A site that mixes greasy side chains with charged ones, much of it on loops, poses an awkward chemical problem: a binder has to cover the hydrocarbon without stranding the polar groups it pulls out of water. The target here, a cupin type-2 domain-containing protein, offered such a surface, with leucines, isoleucine and proline lying among aspartates, glutamates and lysines. All structures and binding outcomes described here were computed, with interfaces judged from predicted models and never measured.

Target sequence: MNFRIAITALGSAALLAWAAPSLADGLGDKITPNFEQNIPNIPGKSLVAVEVDYPPGGTSLPHVHAKSAFIYAYVVSGSIESKVNNGESRIYKAGQSWSEPPGSSHPVSRNASKTKPAKLLAIFVVDTDDKELTTFK

Starting binder, an 85-residue helical miniprotein: VEESEEKVRRLVAAKMIAREFLHAVANAAIRAGGKSVKIDPKLLKKYEEKFKKVGMPELFEEAAKLAEERLEEVKRELEELRRRR

Modelled complex:
């Protein structure tokens, strides 16, 4: 095995070394439920909140949000780089936030730090009947 | 360039597909309010095809097992949220 290949494929080689448990290891992010409820004064809409945890250097896969979903995103801790649609990529620190119009493409969402974890709270206002929060290409 | 490099590329792609799959399962479970008994068969079929397309069909069963574990984890997380309310 070439030493340079082992170093440059460190993530890939490390993933291969982890057999079955590592198939899902190295996810770039982990989502956890925070809240979900039909919005009682807005028939047909639900509020869904998830926490997204990024390990150091972690990323979300590029994705598209549901066509009915308006999203408010708040950085709970650490710092996150985010680009929505064709907008600028920006770094948001804890306490800062952004929004994403319905059906947005989210090509960049990642931890801006390679050494510290980050956490995002993502809040969706979405059609109750819309079963998908995001789709991947 | 060699056969080993191609195998590594396929494994990396398979890991990315597994990431997508687990996220899709978690999102669906959250939207179902933790009431899902099993993974949506359409979602299973979609990801089985994705593993086939990248040349790693044998990894689908392992990924589906991990996805079932993720489904159960989300159900527990939702139950815990409701208890704290």

The binder met the target with its first and third helices. On the first, Arg19, His23, Asn27 and Arg31 made hydrogen bonds, and Ile30 rested on target Pro33. The third ran from target Leu23 to Pro33 and Asn34. Each round was built on, and compared with, the working design, meaning the best one up to that point.

Round 1 tried His23Gln, which left predicted binding about the same. The glutamine still lay against target Ile31 and Phe136, but gave up the histidine's hydrogen bond and packing with target Asp29. That bond therefore seemed dispensable in this setting. The working design kept histidine.

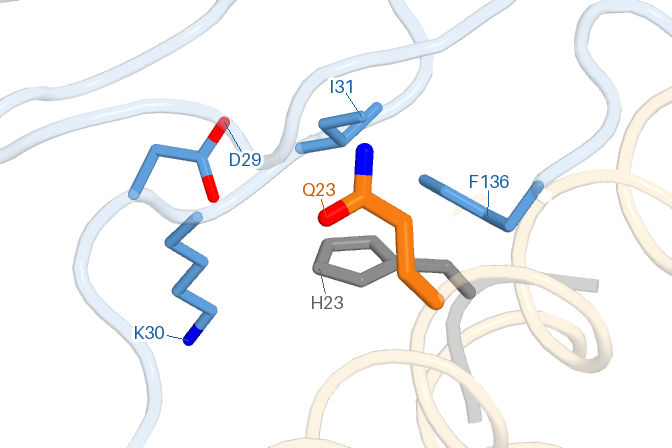
His23Gln near target Asp29, Ile31 and Phe136, with the old side chain gray, the new one orange and target residues blue. Each close-up shows one of several predicted models, with close polar atoms joined by dashes; some don't hold up in repeat predictions, and the text doesn't count them.

Ile30Leu, in round 2, was predicted to weaken binding. The isoleucine had packed against target Pro33, whereas with leucine the model could not place the binder reliably. The two are isomers that branch at different carbons, which suggests that shape mattered here as well as hydrophobicity.

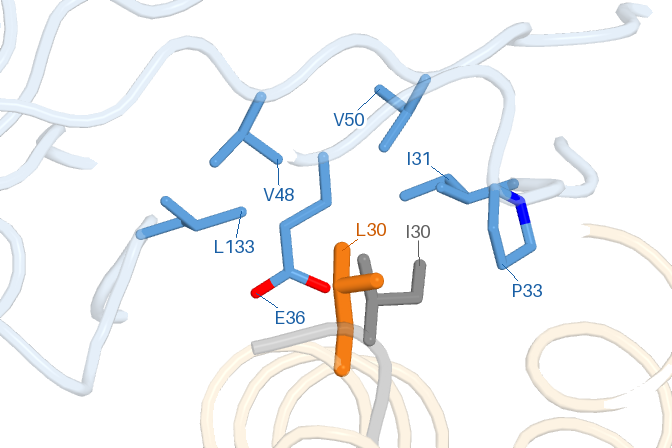
Ile30Leu with target Ile31, Pro33, Val48 and Leu133.

Round 3 introduced Lys15Ala, and the expected affinity hardly moved. The lysine had leaned on target Leu23; the alanine only grazed target Leu16 and Ala19. The binder shifted, shedding some hydrophobic packing while its Arg19 and His23 made new polar contacts with target Asp29. These changes may have offset each other, and the substitution was not kept.

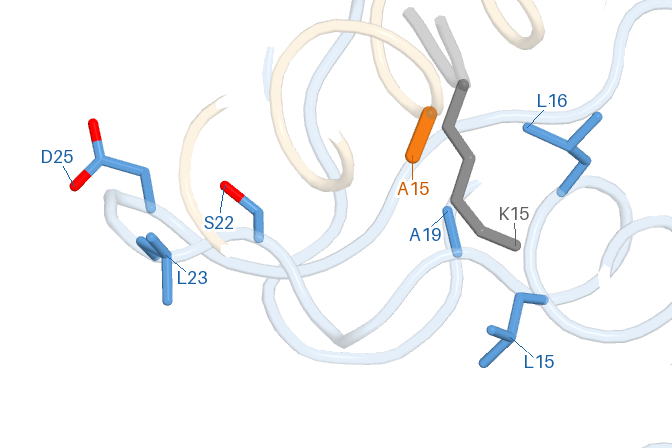
Lys15Ala with target Leu16, Ala19 and Leu23.

With Arg19Lys and Arg31Gln together in round 4, the binder was far less likely to bind, by the model, and had no dependable pose. Arg31 had formed a salt bridge with target Glu36 and hydrogen bonds to the backbone of target Asp127, Thr128 and Asp130, a network that shorter, neutral glutamine could hardly reproduce. But Arg19 had also bonded to the target backbone, at Thr59, so the loss could not be assigned to either substitution alone.

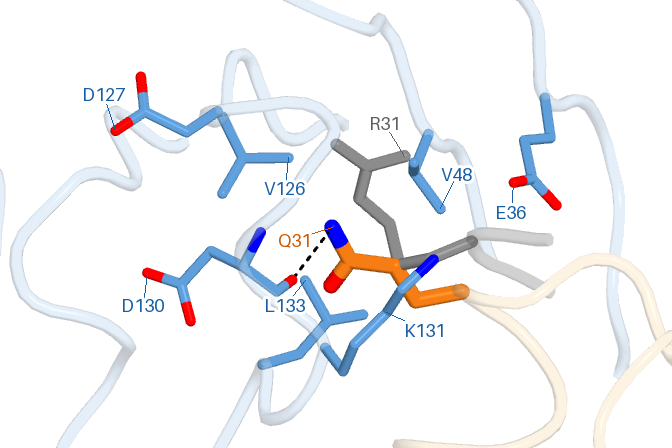
Arg31Gln with target Glu36, Asp127, Asp130 and Leu133.

Round 5 paired Glu62Ser with Leu66Met and had little effect on predicted binding. The serine lost the glutamate's contact with target Ala20, while the flexible methionine kept the leucine's hold on target Leu23 and also reached target Trp18. Other binder residues gathered around that tryptophan, but packing elsewhere and the Arg31 salt bridge were lost. The working design stood.

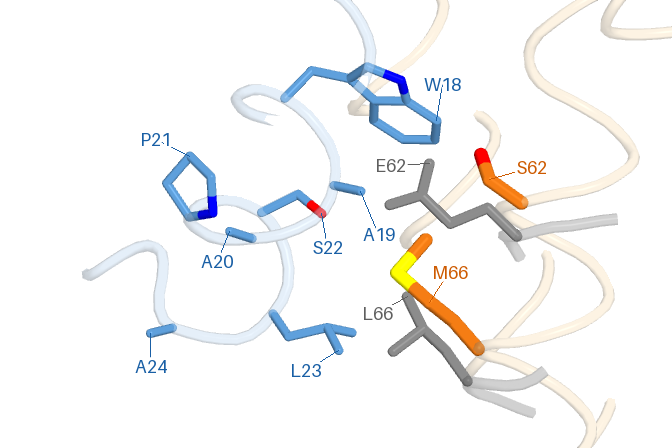
Leu66Met and Glu62Ser with target Trp18, Ala20 and Leu23.

Ile30Lys, in round 6, was expected to reduce affinity sharply. No reliable complex was predicted. A likely reason is that lysine brought a charge, which is costly to remove from water, to the spot where isoleucine had covered the nonpolar ring of target Pro33.

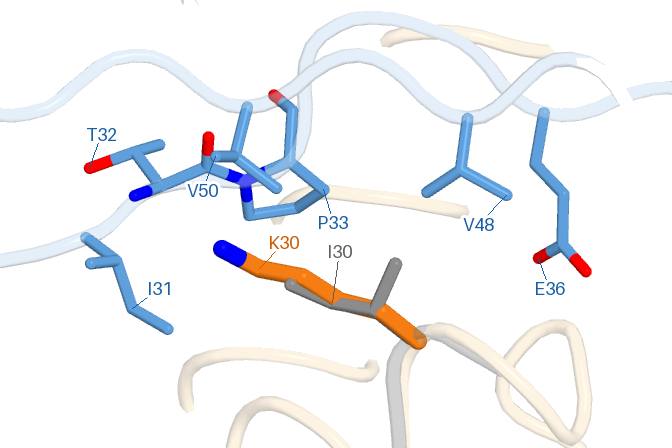
Ile30Lys, with the variant laid onto the earlier design's pose, near target Ile31, Pro33 and Val48.

Round 7 combined Val8Thr and Ile30Pro, and predicted binding was much weaker, again without a settled pose. Binder Val8 had made no steady target contact. Proline is the stronger suspect, since it removed the isoleucine from target Pro33 and lacks the backbone NH that a helix needs, though it was not tested alone.

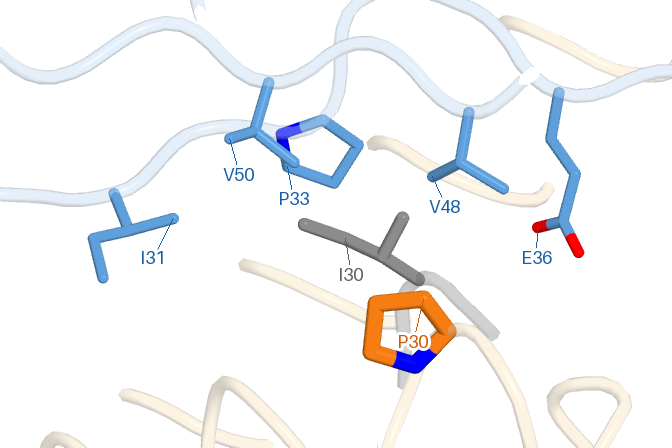
Ile30Pro with target Ile31, Pro33 and Val48.

After Glu62Gln in round 8, the binder was about as likely to bind as before, by the model. Where glutamate had touched target Ala20, the amide hydrogen-bonded to the backbone of target Pro21 and Leu23. Meanwhile binder Arg31 lost its salt bridge. New hydrogen bonds need not bring a net gain, since they replace bonds to water, and glutamate stayed.

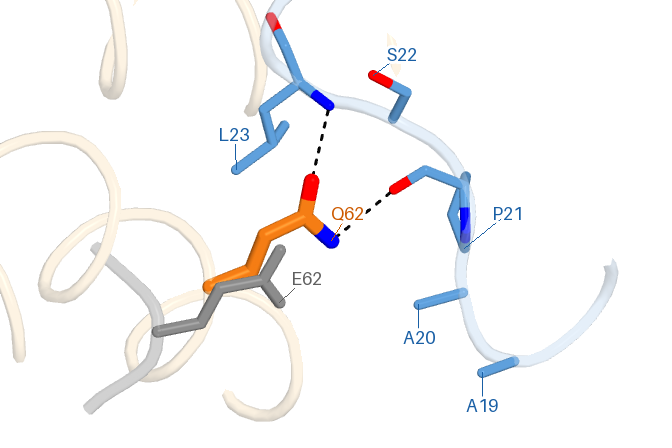
Glu62Gln with target Ala20, Pro21 and Leu23.

Round 9 tested Lys35Gly with Leu81Glu, a pair predicted to weaken binding. Binder Lys35 sat in a loop without steady target contact, while Leu81 had packed on target Pro33 and Asn34. The variant could not be docked with confidence. A carboxylate may have suited that patch poorly, or glycine may have loosened the loop.

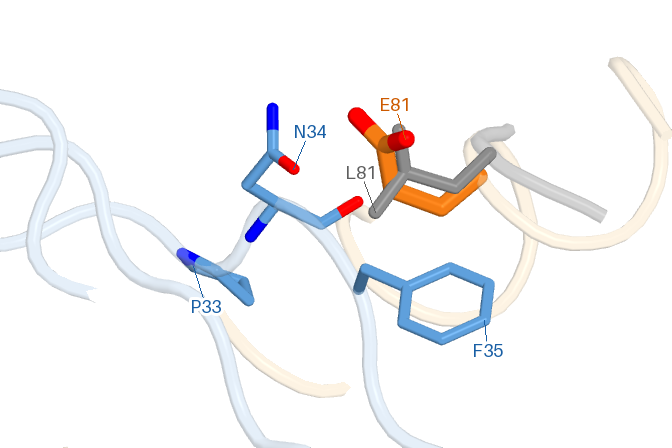
Leu81Glu with target Pro33, Asn34 and Phe35.

Lys15Met and Ile30Asn followed in round 10, and expected affinity fell steeply, leaving no trustworthy pose. Binder position 15 had already tolerated alanine, so suspicion fell mainly on the small, polar asparagine, a poor cover for target Pro33. A contribution from the methionine could not be excluded.

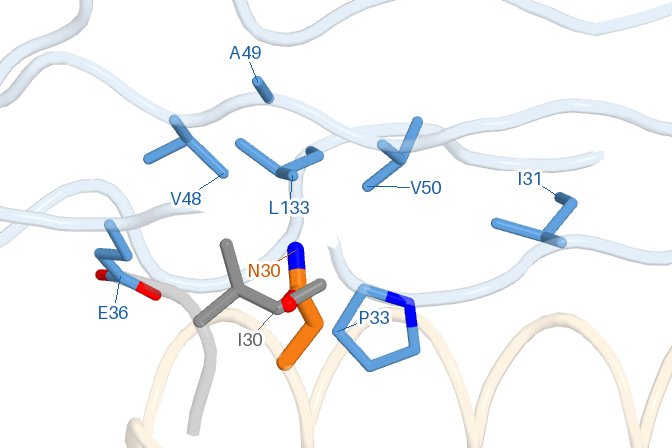
Ile30Asn with target Ile31, Pro33 and Val48.

In round 11, Ile30Trp with Leu81Glu made the binder much less likely to bind, by the model. Both original side chains had packed on target Pro33, and the pair put a bulky ring system and a charge in their places. Crowding and lost hydrophobic cover were both plausible, but no convincing pose emerged to separate them.

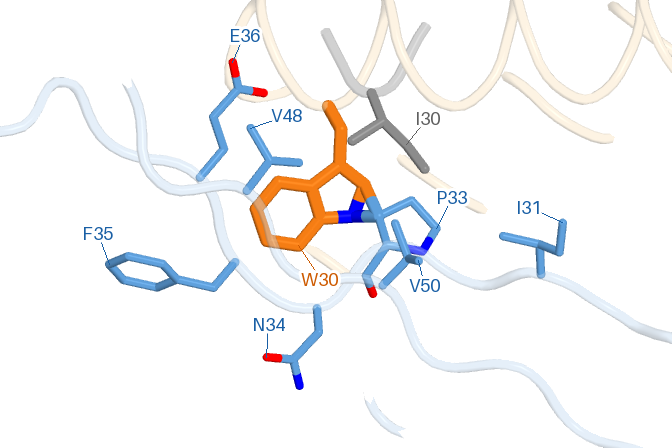
Ile30Trp with target Ile31, Pro33, Asn34 and Val48.

Round 12 brought Arg19Gln and Ala24Thr, which together were predicted to strengthen binding. The glutamine preserved the arginine's packing on target Leu27 and Leu61 and its hydrogen bond to the Thr59 backbone, and added bonds to target Asp29 and the Gly28 backbone. An amide can both donate and accept hydrogen bonds, which may suit this loop. The threonine just brushed target Phe136, where alanine had made no steady contact. Although this round could not divide the credit, both substitutions entered the working design.

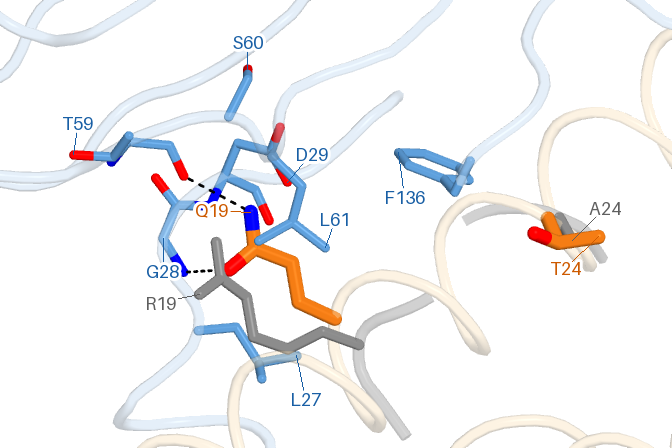
Arg19Gln and Ala24Thr with target Gly28, Asp29, Thr59, Leu61 and Phe136.

Ile30Tyr, in round 13, was expected to reduce affinity. The tyrosine still packed on target Pro33, but binder Asn27 lost its contact with target Leu133, and Arg31 lost target Val48 and the Thr128 backbone. The larger ring may have displaced these neighbors, and gains farther along the helix did not compensate. Isoleucine was retained.

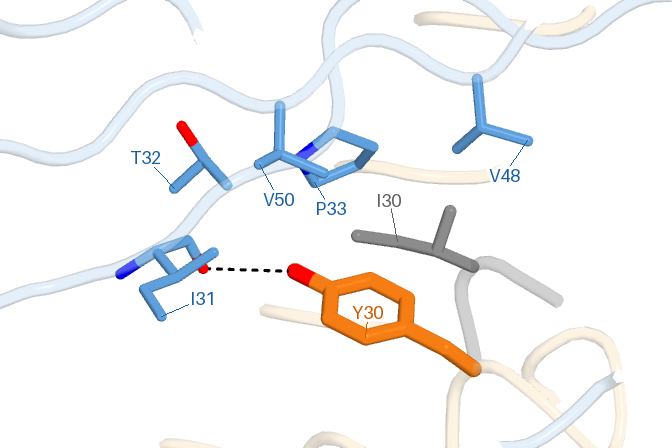
Ile30Tyr with target Ile31, Pro33 and Val48.

Round 14 joined Gly33Lys to Arg70Trp, and the binder became more likely to bind, by the model. In a loop where glycine had made no steady contact, the lysine formed a salt bridge with target Glu36 and a hydrogen bond with target Asn38. Binder Arg70 had bonded to the backbone of target Ile31, but held its positive charge close to target Lys30. Tryptophan gave up the bond and removed the like-charge pairing while still packing on that lysine. Either substitution could explain the gain, and both were carried forward.

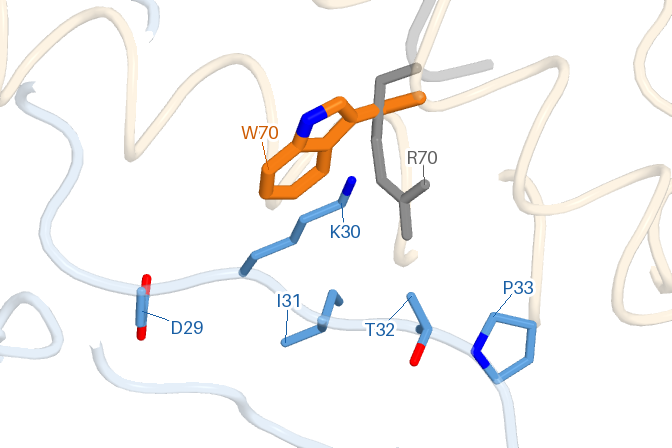
Arg70Trp with target Asp29, Lys30 and Ile31.

Val1Pro, in round 15, was expected to enhance affinity. Neither residue made steady contact with the target. Elsewhere, binder His23 gained a bond to the backbone of target Asp29, and Arg31 packed on target Glu132. The contacts did not explain how the chain's first residue produced this, but proline joined the working design.

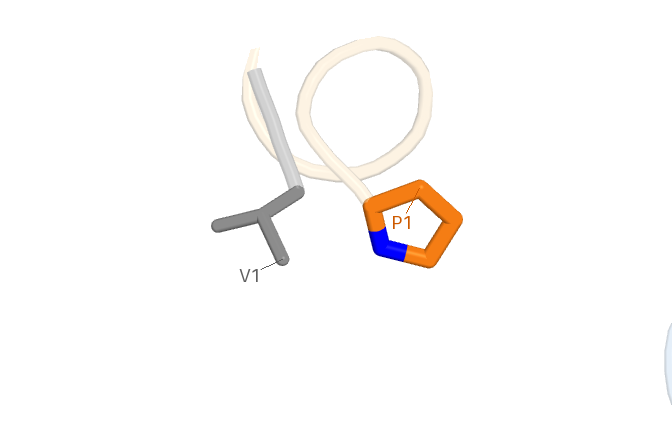
Val1Pro, with no target residue close enough to be drawn.

Round 16 made the substitutions Glu3Leu and Val37Glu, which were predicted to weaken binding greatly. Neither binder position held a steady target contact before or after. The contacts gained in round 15 disappeared, but that seemed too little to account for the drop. An effect on the binder's own fold was possible, though unproven.

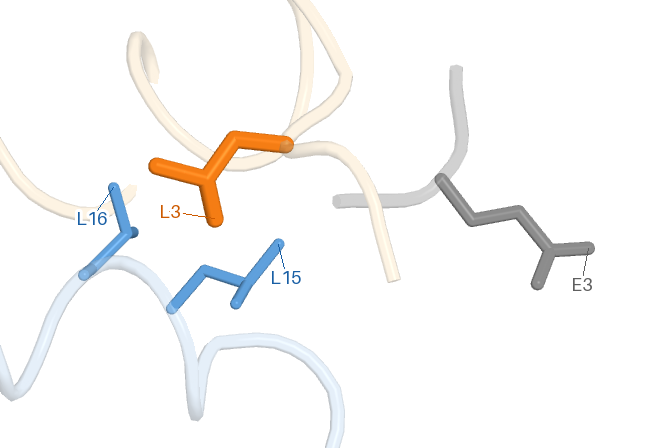
Glu3Leu, with the old binder laid onto the new pose, near target Leu15 and Leu16.

Val12Glu, in round 17, made no real difference to expected affinity and was not adopted. Both side chains lacked steady target contacts. Binder His23 lost its bond to the backbone of target Asp29, so that bond alone probably counted for little.

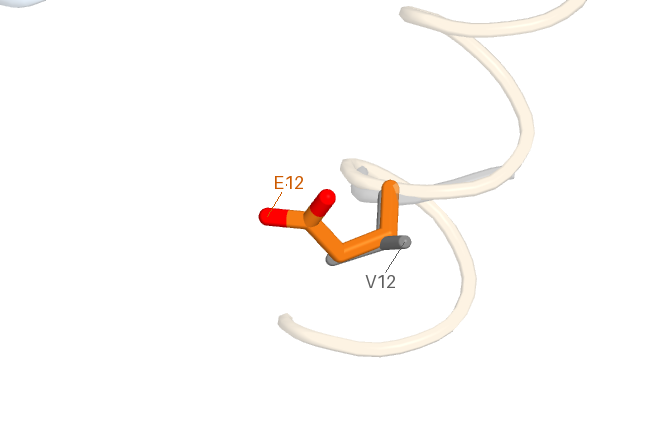
Val12Glu, with no target residue near enough to be drawn.

Round 18 applied Thr24Ala, restoring the starting residue, and the model judged the binder far less likely to bind. This isolated the threonine and showed that the working design depended on it. Its light touch on target Phe136 vanished, yet so small a contact hardly explained so large a loss. The threonine may have helped to position the first helix.

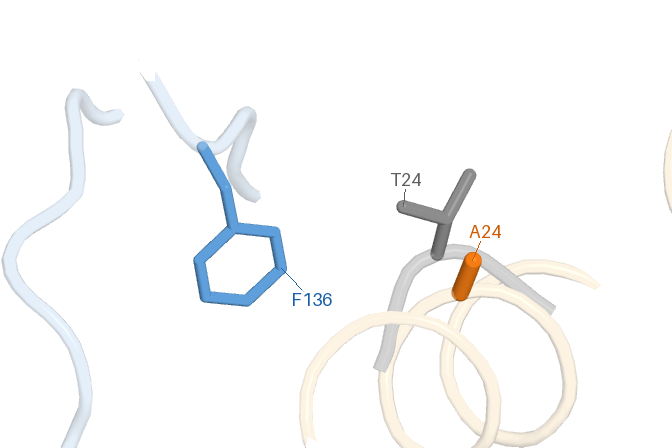
Thr24Ala with target Phe136.

Glu62Gly, in round 19, was predicted to weaken binding. By then the glutamate packed on target Ser22 and Leu23 and hydrogen-bonded to Ser22 and the Leu23 backbone, whereas glycine made no steady contact. Serine and glutamine had been tolerated before the glutamate formed those bonds, so the cost may reflect this newer role, glycine's tendency to destabilize helices, or both.

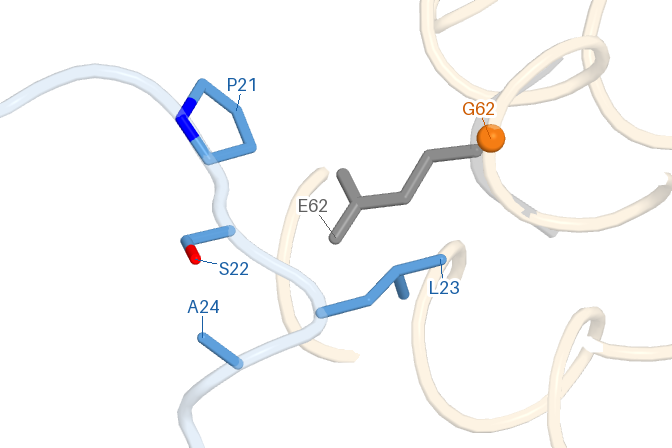
Glu62Gly with target Pro21, Ser22 and Leu23.

The best design overall was the one from round 15, carrying Val1Pro, Arg19Gln, Ala24Thr, Gly33Lys and Arg70Trp. It had a confidently modelled interface and was predicted to bind far better than the starting binder.

Final sequence: PEESEEKVRRLVAAKMIAQEFLHTVANAAIRAKGKSVKIDPKLLKKYEEKFKKVGMPELFEEAAKLAEEWLEEVKRELEELRRRR

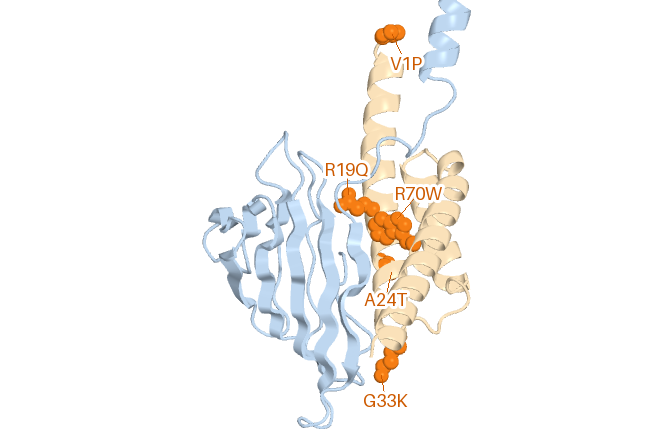
The whole final complex, with the target pale blue, the binder pale orange and the side chains that differ from the start as orange spheres.

For this target, the predictions favor a binder that covers target Pro33 with well-fitted aliphatic side chains. Isoleucine at binder position 30 outperformed every replacement tried, even leucine, and in the final complex it was supported by Val74 and Leu78, with Leu81 against target Asn34. Binder Ala18, Leu59 and Leu66 covered a second hydrophobic spot at target Leu23.

Around those patches, the favored design supplied hydrogen-bonding partners for the target's loops: Gln19 for target Gly28, Asp29 and Thr59, Arg31 for the backbone of target Asp127, Thr128 and Asp130, and Glu62 for target Ser22 and Leu23. It set Lys33 opposite target Glu36, and met target Lys30 with neutral Trp70 and acidic Glu73. The evidence for positions 19, 31, 33 and 70 came only from paired substitutions. Thr24 and Pro1 each proved useful in the predictions when changed singly, despite little or no target contact.

The predictions argue against charged, polar, bulky or helix-breaking residues at binder position 30, alanine at 24 and glycine at 62. Less certainly, they also discourage an acid at 81, a positive charge facing target Lys30, and the combination of Leu3 and Glu37.